# Shaping a minibinder for ribosomal protein bS6

A tyrosine sits on a loop of the small ribosomal subunit protein bS6 from Actinomycetota, beside a sheet bearing leucines, a methionine and a tryptophan. What should a 69-residue minibinder offer this surface?

Target sequence: MMIGYEILLMLDPELPDDRQEEIVARVREGIEGSGGSWGAHDVWGRRRLAYEIDHKAEGVYHLLTFDAEPEALAEVSRVLKITDGVMRHLAVKRTEATGPARPLETRVEHRQDSEDQATPVG

Starting binder: GDEEEFKKFKSYADEFIKTGSKKALKEMKKILSNASEELRRKIYILFVEIQDKIKNKEEFYSYFGFENQ

Here is the predicted structure of the unmutated complex.
Amino acid sequence: MMIGYEILLMLDPELPDDRQEEIVARVREGIEGSGGSWGAHDVWGRRRLAYEIDHKAEGVYHLLTFDAEPEALAEVSRVLKITDGVMRHLAVKRTEATGPARPLETRVEHRQDSEDQATPVG
Amino acid sequence: GDEEEFKKFKSYADEFIKTGSKKALKEMKKILSNASEELRRKIYILFVEIQDKIKNKEEFYSYFGFENQ
Repeated sequence: MMIGYEILLMLDPELPDDRQEEIVARVREGIEGSGGSWGAHDVWGRRRLAYEIDHKAEGVYHLLTFDAEPEALAEVSRVLKITDGVMRHLAVKRTEATGPARPLETRVEHRQDSEDQATPVG
Repeated sequence: GDEEEFKKFKSYADEFIKTGSKKALKEMKKILSNASEELRRKIYILFVEIQDKIKNKEEFYSYFGFENQ
């Protein structure tokens, strides 16, 4: 059964962008290779930590959204635990695991018609 | 609003980390249960950051309905 998950990645701020992209791509490949469905990748960016971790004051945050079987999530989590540059991660089951997918952002994709703009938000 | 609720949540989290207060833990769950999507995202960031400060990680995260992996 496919379940909606989110993984919040905290990456070492010293990682080059290419390495960050590689780590995320590996997660996506693991999800899709297991029959899952990739959802979204939102870069929340570099943030000051509220609590010090391993002598670092900052981390780079990525939110990964996907549908997968619990087994696929477990394998992805295992790989992340041993991946250089991943300081922490947290896997979260969405409360609407089978509910409608909703973008994290505003619905900017709806603006290609722009003329007769009926905003999808009230 | 959400900023006030997050400050309250963090305050309870700090208390729990320092003392193991069960009251603080219950208050955290109340805040999370009623949180808007935006507040939940901020709380998840905090949960990522405090992992090494929690003695019984599996029990703690399971209490909030997170995966134990």

Structures and outcomes here are computed rather than measured, with binding predicted from a model's assessment of the interface.

That tyrosine is target Y51. Each design makes substitutions in the current lead, initially the starting binder, and replaces it only by scoring above it.

## V to L at position 48, F to L at 66

Binder V48, on helix 3, rests against target L8, M10, R88 and L90, while loop residue F66 covers target L90 and V92. What do two leucines do?

Prediction: Binding is improved, and both are carried forward. L48 additionally reaches target Y61 and H89, and its backbone hydrogen-bonds to R88. L66 keeps the phenylalanine's partners. Fuller packing at 48 may explain the gain, though neither substitution is isolated.

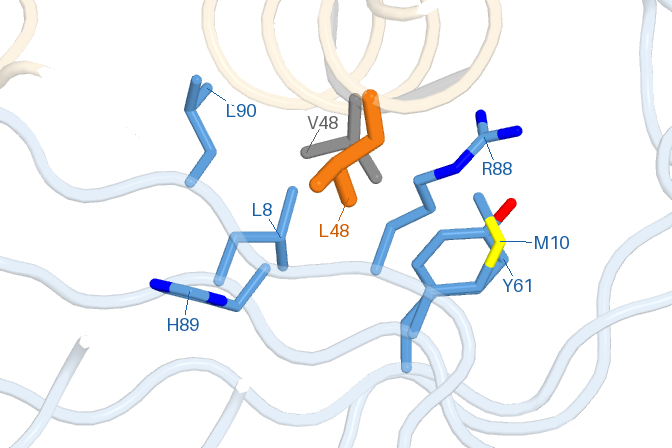
V to L at position 48 near target L8, M10 and L90, with the old side chain gray, the new orange and target residues blue. Only one of the repeated predictions is pictured each time, with dashes for its possible hydrogen bonds; some don't hold up in repeat predictions, and the text doesn't count them.

## Y to F at position 44, L to D at 48

Binder Y44 touches target L90 and V92, and L48 lies on the sheet. Can they become phenylalanine and aspartate?

Prediction: The design scores below the current lead and has no reliable placement. Burying a carboxylate among hydrophobic side chains is the likelier problem.

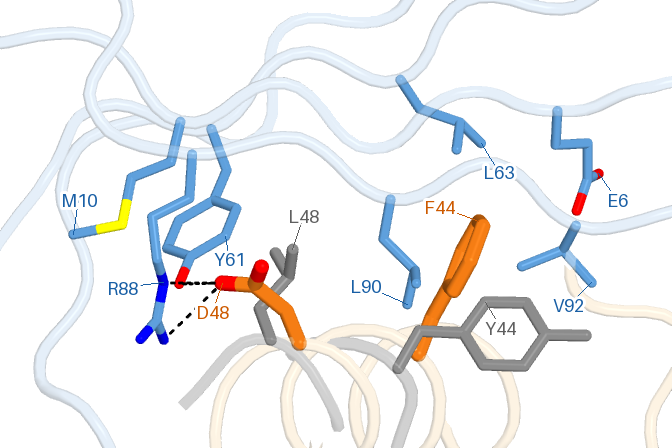
Y to F at position 44 and L to D at 48, near target M10, L90 and V92.

## R to W at position 41, E to L at 49, I to Y at 50, D to E at 52

Binder R41 and D52 form salt bridges with target D42 and R88. E49 hydrogen-bonds to the target's loop and Y61, and I50 touches target Y51. What follows from replacing all four?

Prediction: Binding is essentially unchanged. The binder shifts, with W41 meeting target L8, W44 and L63, and binder L49 meeting target I53 and A57. Y50 and E52 contribute little contact. New packing may offset lost polar bonds.

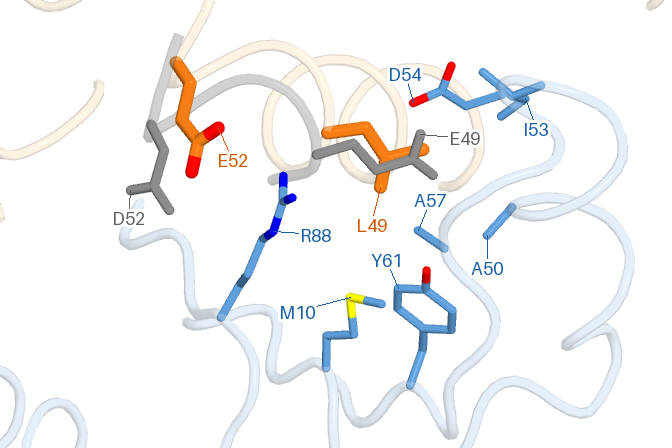
E to L at position 49 and D to E at 52, near target I53, A57 and R88.

## K to F at position 10, Y to E at 44, D to S at 52, Q to M at 69

Binder K10 touches target Y51, Y44 covers target L90 and V92, D52 pairs with target R88, and Q69 hydrogen-bonds to target K81 and H89. How does this combination fare?

Prediction: Binding is greatly reduced, and the model cannot place the binder confidently. Charge beside hydrophobic residues and removal of a salt bridge are both plausible causes.

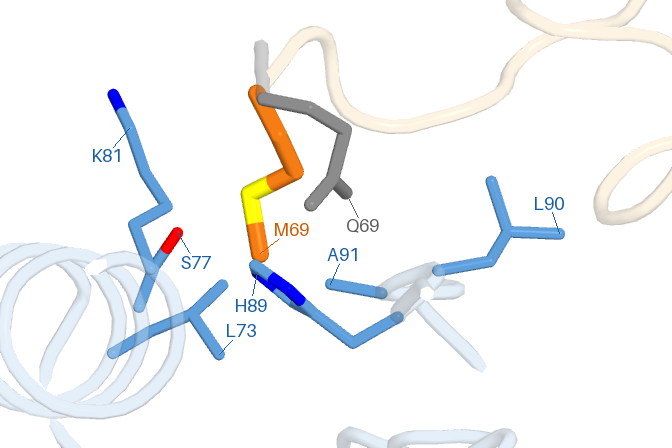
Q to M at position 69, near target S77, K81 and H89.

## L to S at position 66

Binder L66 covers target L90 and V92. What happens with a small polar residue?

Prediction: The design is inferior by the score, with no dependable pose. Serine probably leaves this hydrophobic patch uncovered.

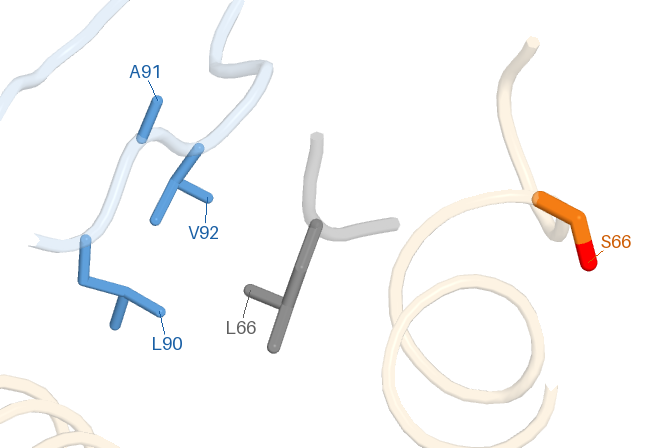
L to S at position 66, overlaid on the earlier pose, near target L90 and V92.

## E to V at position 67

Binder E67 touches target Y5 and L73 and pairs its backbone with target A91. How does valine compare?

Prediction: Binding is greatly improved, making this the current lead. V67 keeps those contacts and adds target V92 and K93. Valine favors strand geometry and carries no charge, which likely suits this hydrophobic sheet edge.

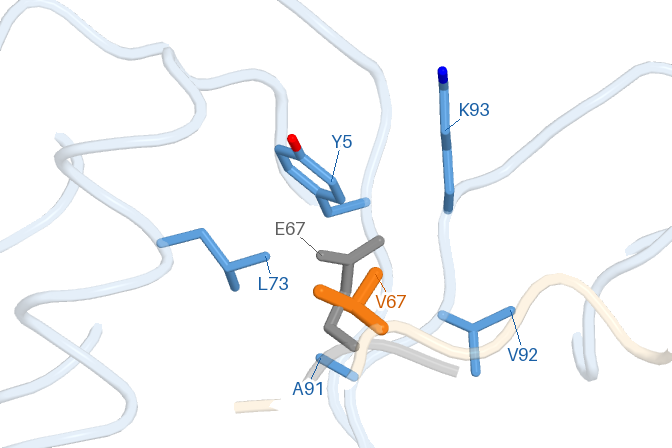
E to V at position 67, near target Y5, L73 and A91.

## I to T at position 50, Q to N at 51, K to Y at 53, Y to F at 61

Binder I50 and K53 contact target Y51, Q51 hydrogen-bonds to the target's H89 backbone, and binder Y61 grazes target L90. What do these substitutions bring?

Prediction: The design scores far below the current lead. T50 and Y53 still touch target Y51, but binder K10 and L46 lose it, and N51 lacks the H89 bond. The shorter amide may not reach.

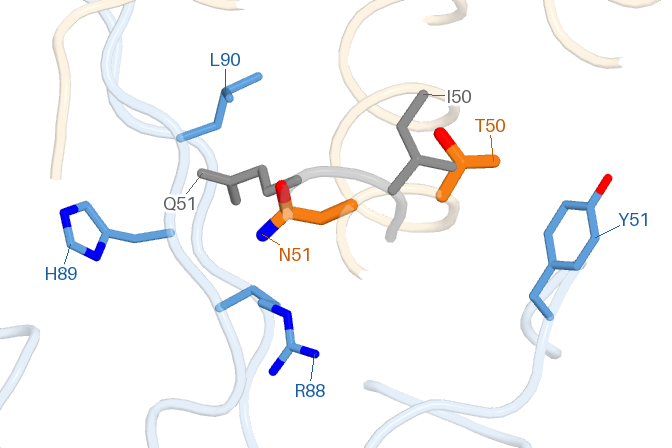
I to T at position 50 and Q to N at 51, near target Y51 and H89.

## F to I at position 64

Binder F64, on helix 4, only brushes target T98. Does its identity matter?

Prediction: Binding is sharply reduced. I64 makes no lasting target contact, and distant contacts rearrange. The phenylalanine may support the binder's own fold, but the interface offers no direct explanation.

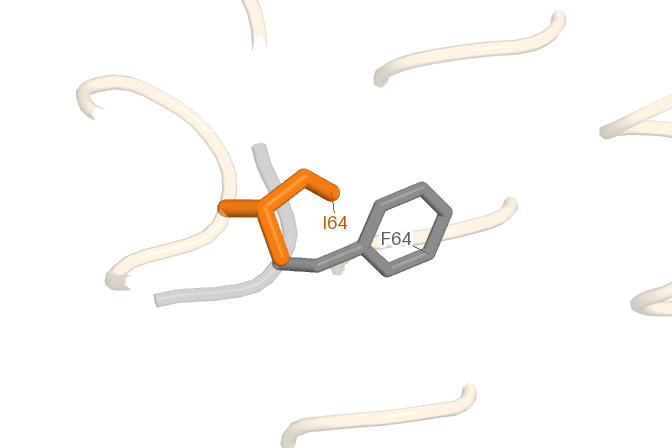
F to I at position 64, with no target residue close enough to draw.

## L to M at position 66

Binder L66 spans target L90 and V92. Can methionine stand in?

Prediction: This design is expected to bind much more weakly. M66 keeps L90 but loses V92, while binder K10 and L46 leave target Y51. Together with serine, this suggests that shape matters alongside hydrophobicity.

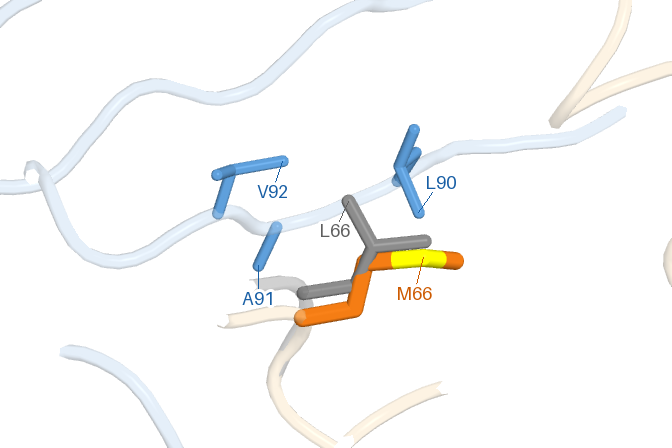
L to M at position 66, near target L90 and V92.

## K to A at position 10, D to E at 14, I to V at 45, D to N at 52

Binder K10 and D14 engage target Y51, I45 contacts target W44, R47 and Y61, and D52 pairs with target R88. Where do these substitutions lead?

Prediction: The design is far inferior by the score. The binder shifts, and V45 trades target R47 for A50. Position 14 loses its hydrogen bond and 52 its salt bridge, and either loss could contribute.

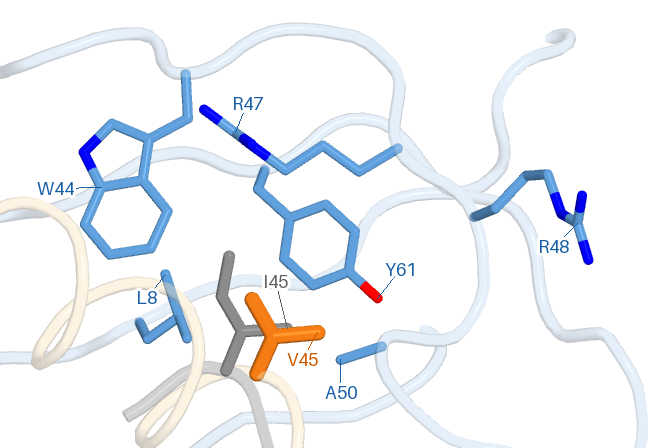
I to V at position 45, near target W44, R47 and Y61.

## R to E at position 40, Y to T at 44, I to L at 45, Q to M at 69

Binder R40 skims the target's tail, Y44 touches target V92, I45 lies against target W44, and Q69 meets target S77 and K81. What is the net effect?

Prediction: Binding is much reduced. L45 and M69 gain partners, but E40 has none and T44 exchanges target V92 for L8. Losing the aromatic ring may be costly, though it is not tested alone.

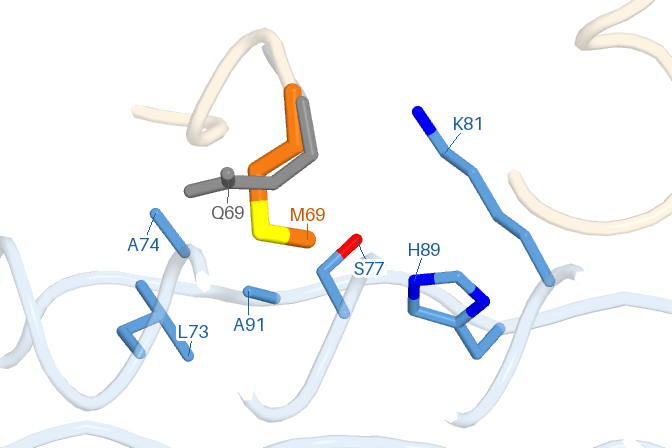
Q to M at position 69, near target L73, S77 and A91.

## R to Q at position 40

Binder R40 lightly contacts target P100, A101 and R102. What does removing its charge do?

Prediction: Binding is about the same. Q40 has no stable target partner, suggesting that those glancing contacts add little.

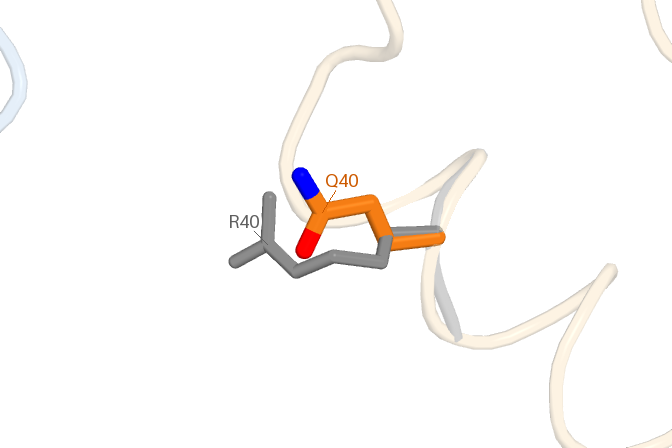
R to Q at position 40, with the old binder overlaid on the new pose and no target residue nearby.

## Q to E at position 51, G to W at 65

Binder Q51 and G65 hydrogen-bond to the backbones of target H89 and K93, respectively. How do an acid and a large ring fit?

Prediction: The design scores well below the current lead, and its pose moves. W65 keeps its bond and leans on K93, but E51 loses its bond. Unlike glutamine, a glutamate side chain cannot donate to a backbone carbonyl, which may matter here.

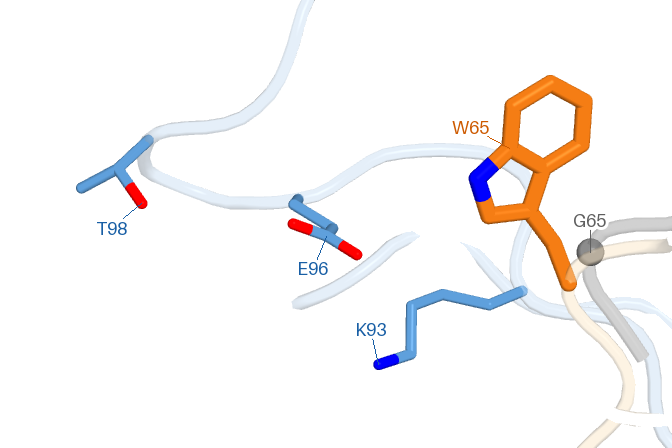
G to W at position 65, near target K93, E96 and T98.

## E to Q at position 49, V to E at 67

Binder E49 hydrogen-bonds to the backbones of target A50 and Y51, while V67 sits at the sheet edge. What if the charge moves from 49 to 67?

Prediction: Binding is greatly reduced. Q49 bonds to target Y61 instead, and E67 loses target V92 and K93. Reversing the earlier valine gain probably accounts for much of this.

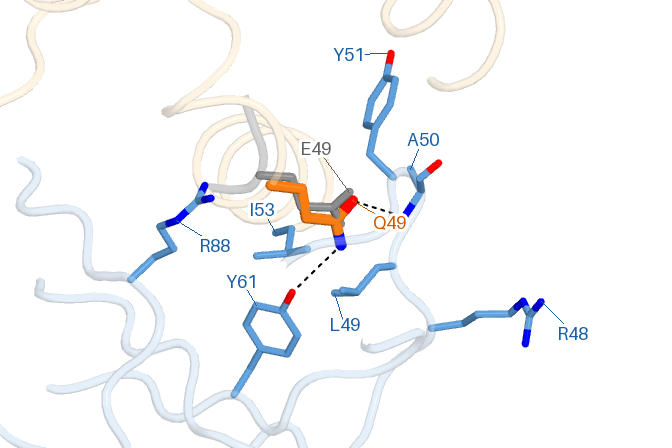
E to Q at position 49, near target L49, A50 and Y61.

## F to M at position 6, E to D at 49

Binder F6 grazes target A50, and E49 bonds to the same loop. How do methionine and a shorter acid fare?

Prediction: The design is inferior by the score. M6 remains peripheral, while D49 touches target L49 and Y51 without hydrogen bonds. Aspartate may be too short.

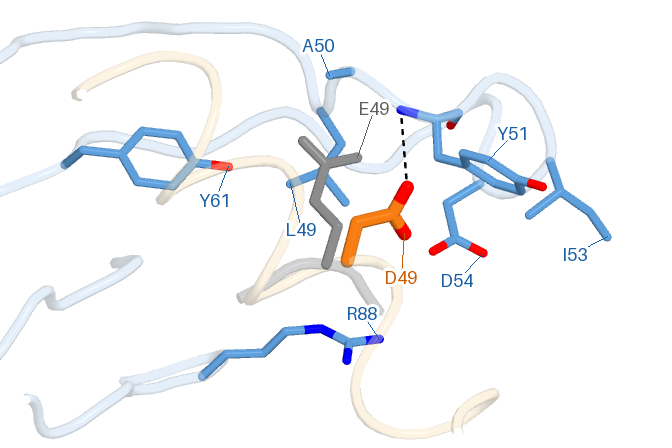
E to D at position 49, near target L49, A50 and Y51.

## L to F at position 32

Binder L32, on helix 2, has no persistent target contact. Does a ring there register?

Prediction: The design is expected to bind more weakly. F32 also stays clear of the target, so contacts do not explain the result.

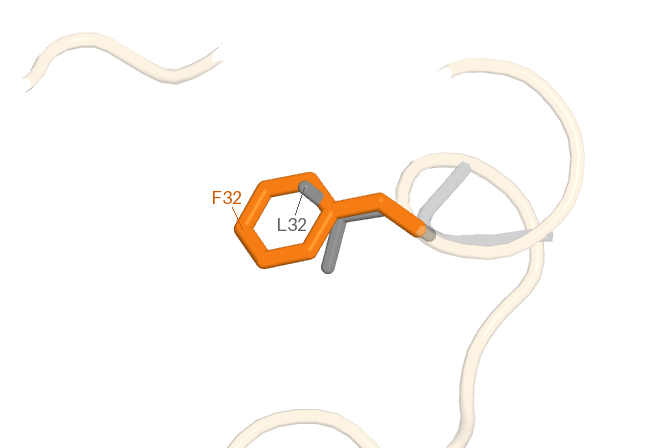
L to F at position 32, with the old binder overlaid on the new pose and no target residue nearby.

## R to Q at position 40, R to K at 41, E to Q at 49, G to N at 65

Binder R40 skims the target's tail, R41 touches target W44, E49 bonds to the target's loop, and G65 pairs with target K93. What do these four do together?

Prediction: Binding is improved, and all four are carried forward. K41 keeps W44 despite nearing the positively charged target R47, and N65 keeps its backbone bond. Q49 hydrogen-bonds to the target's L49 backbone, while binder F6 and I17 gain contacts with target L49 and Y51. A better fit around the loop may be responsible, but no single substitution can take credit.

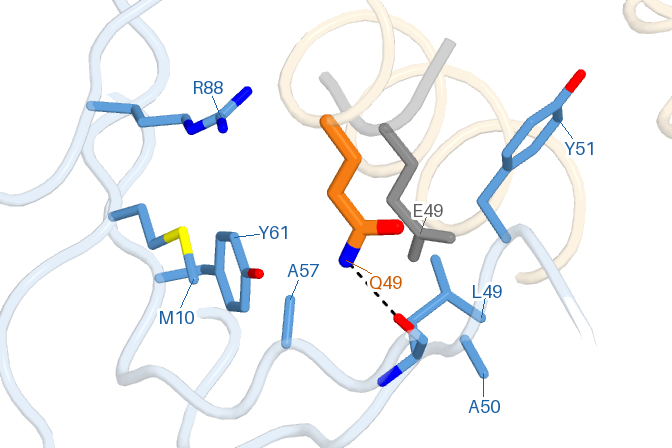
E to Q at position 49, near target L49, A57 and R88.

## S to D at position 33

Binder S33, on helix 2, makes no regular contact with the target. What does a negative charge change?

Prediction: Binding is effectively unchanged, so serine stays. D33 has no steady partner either, and a few lost contacts with target L49 apparently cost little.

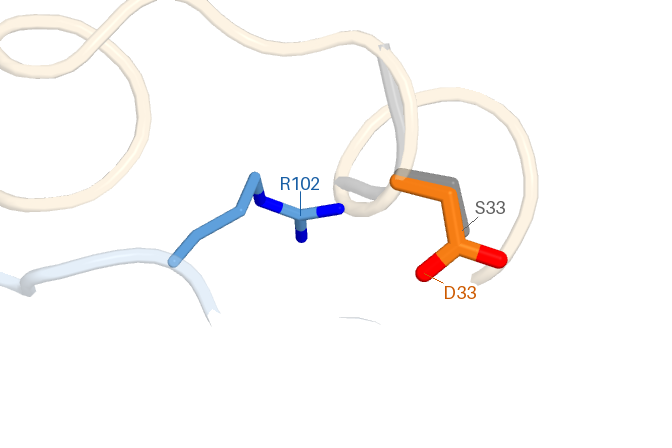
S to D at position 33, with the old binder overlaid on the new pose, near target R102.

## What does bS6 want from a binder?

The best design carries Q40, K41, L48, Q49, N65, L66 and V67. It is predicted to bind far more tightly than the starting binder, with a confidently modelled interface.

Final binder: GDEEEFKKFKSYADEFIKTGSKKALKEMKKILSNASEELQKKIYILFLQIQDKIKNKEEFYSYFNLVNQ

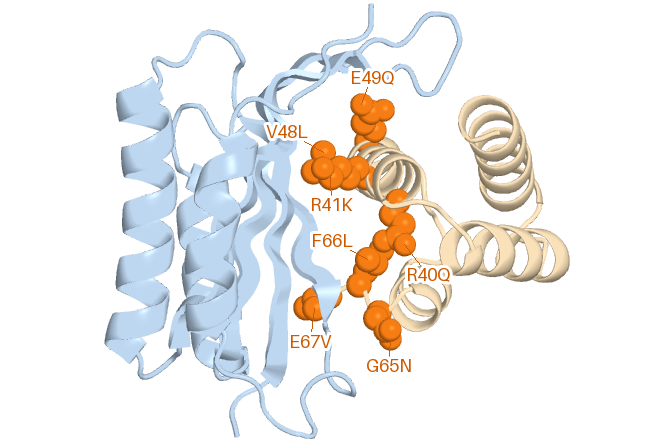
The final complex, with the target pale blue, the binder pale orange and side chains that differ from the start as orange spheres.

The predictions favor hydrophobic coverage of the sheet: binder L48 over target L8, M10 and L90, binder L66 across target L90 and V92, and binder V67 beside target Y5 and L73, its backbone paired with A91. Valine at 67 is the clearest single gain.

With less certainty, since their substitutions come in groups, the predictions favor an aromatic at binder position 44 and I45 against target W44. They also favor polar partners long enough to reach: binder D14 for target Y51, Q49 for the target's L49 backbone, Q51 for its H89 backbone, and D52 for its R88.

They argue against acids at binder positions 48 and 67, serine or methionine at 66, and casual changes to L32 or F64, which matter despite making little or no target contact.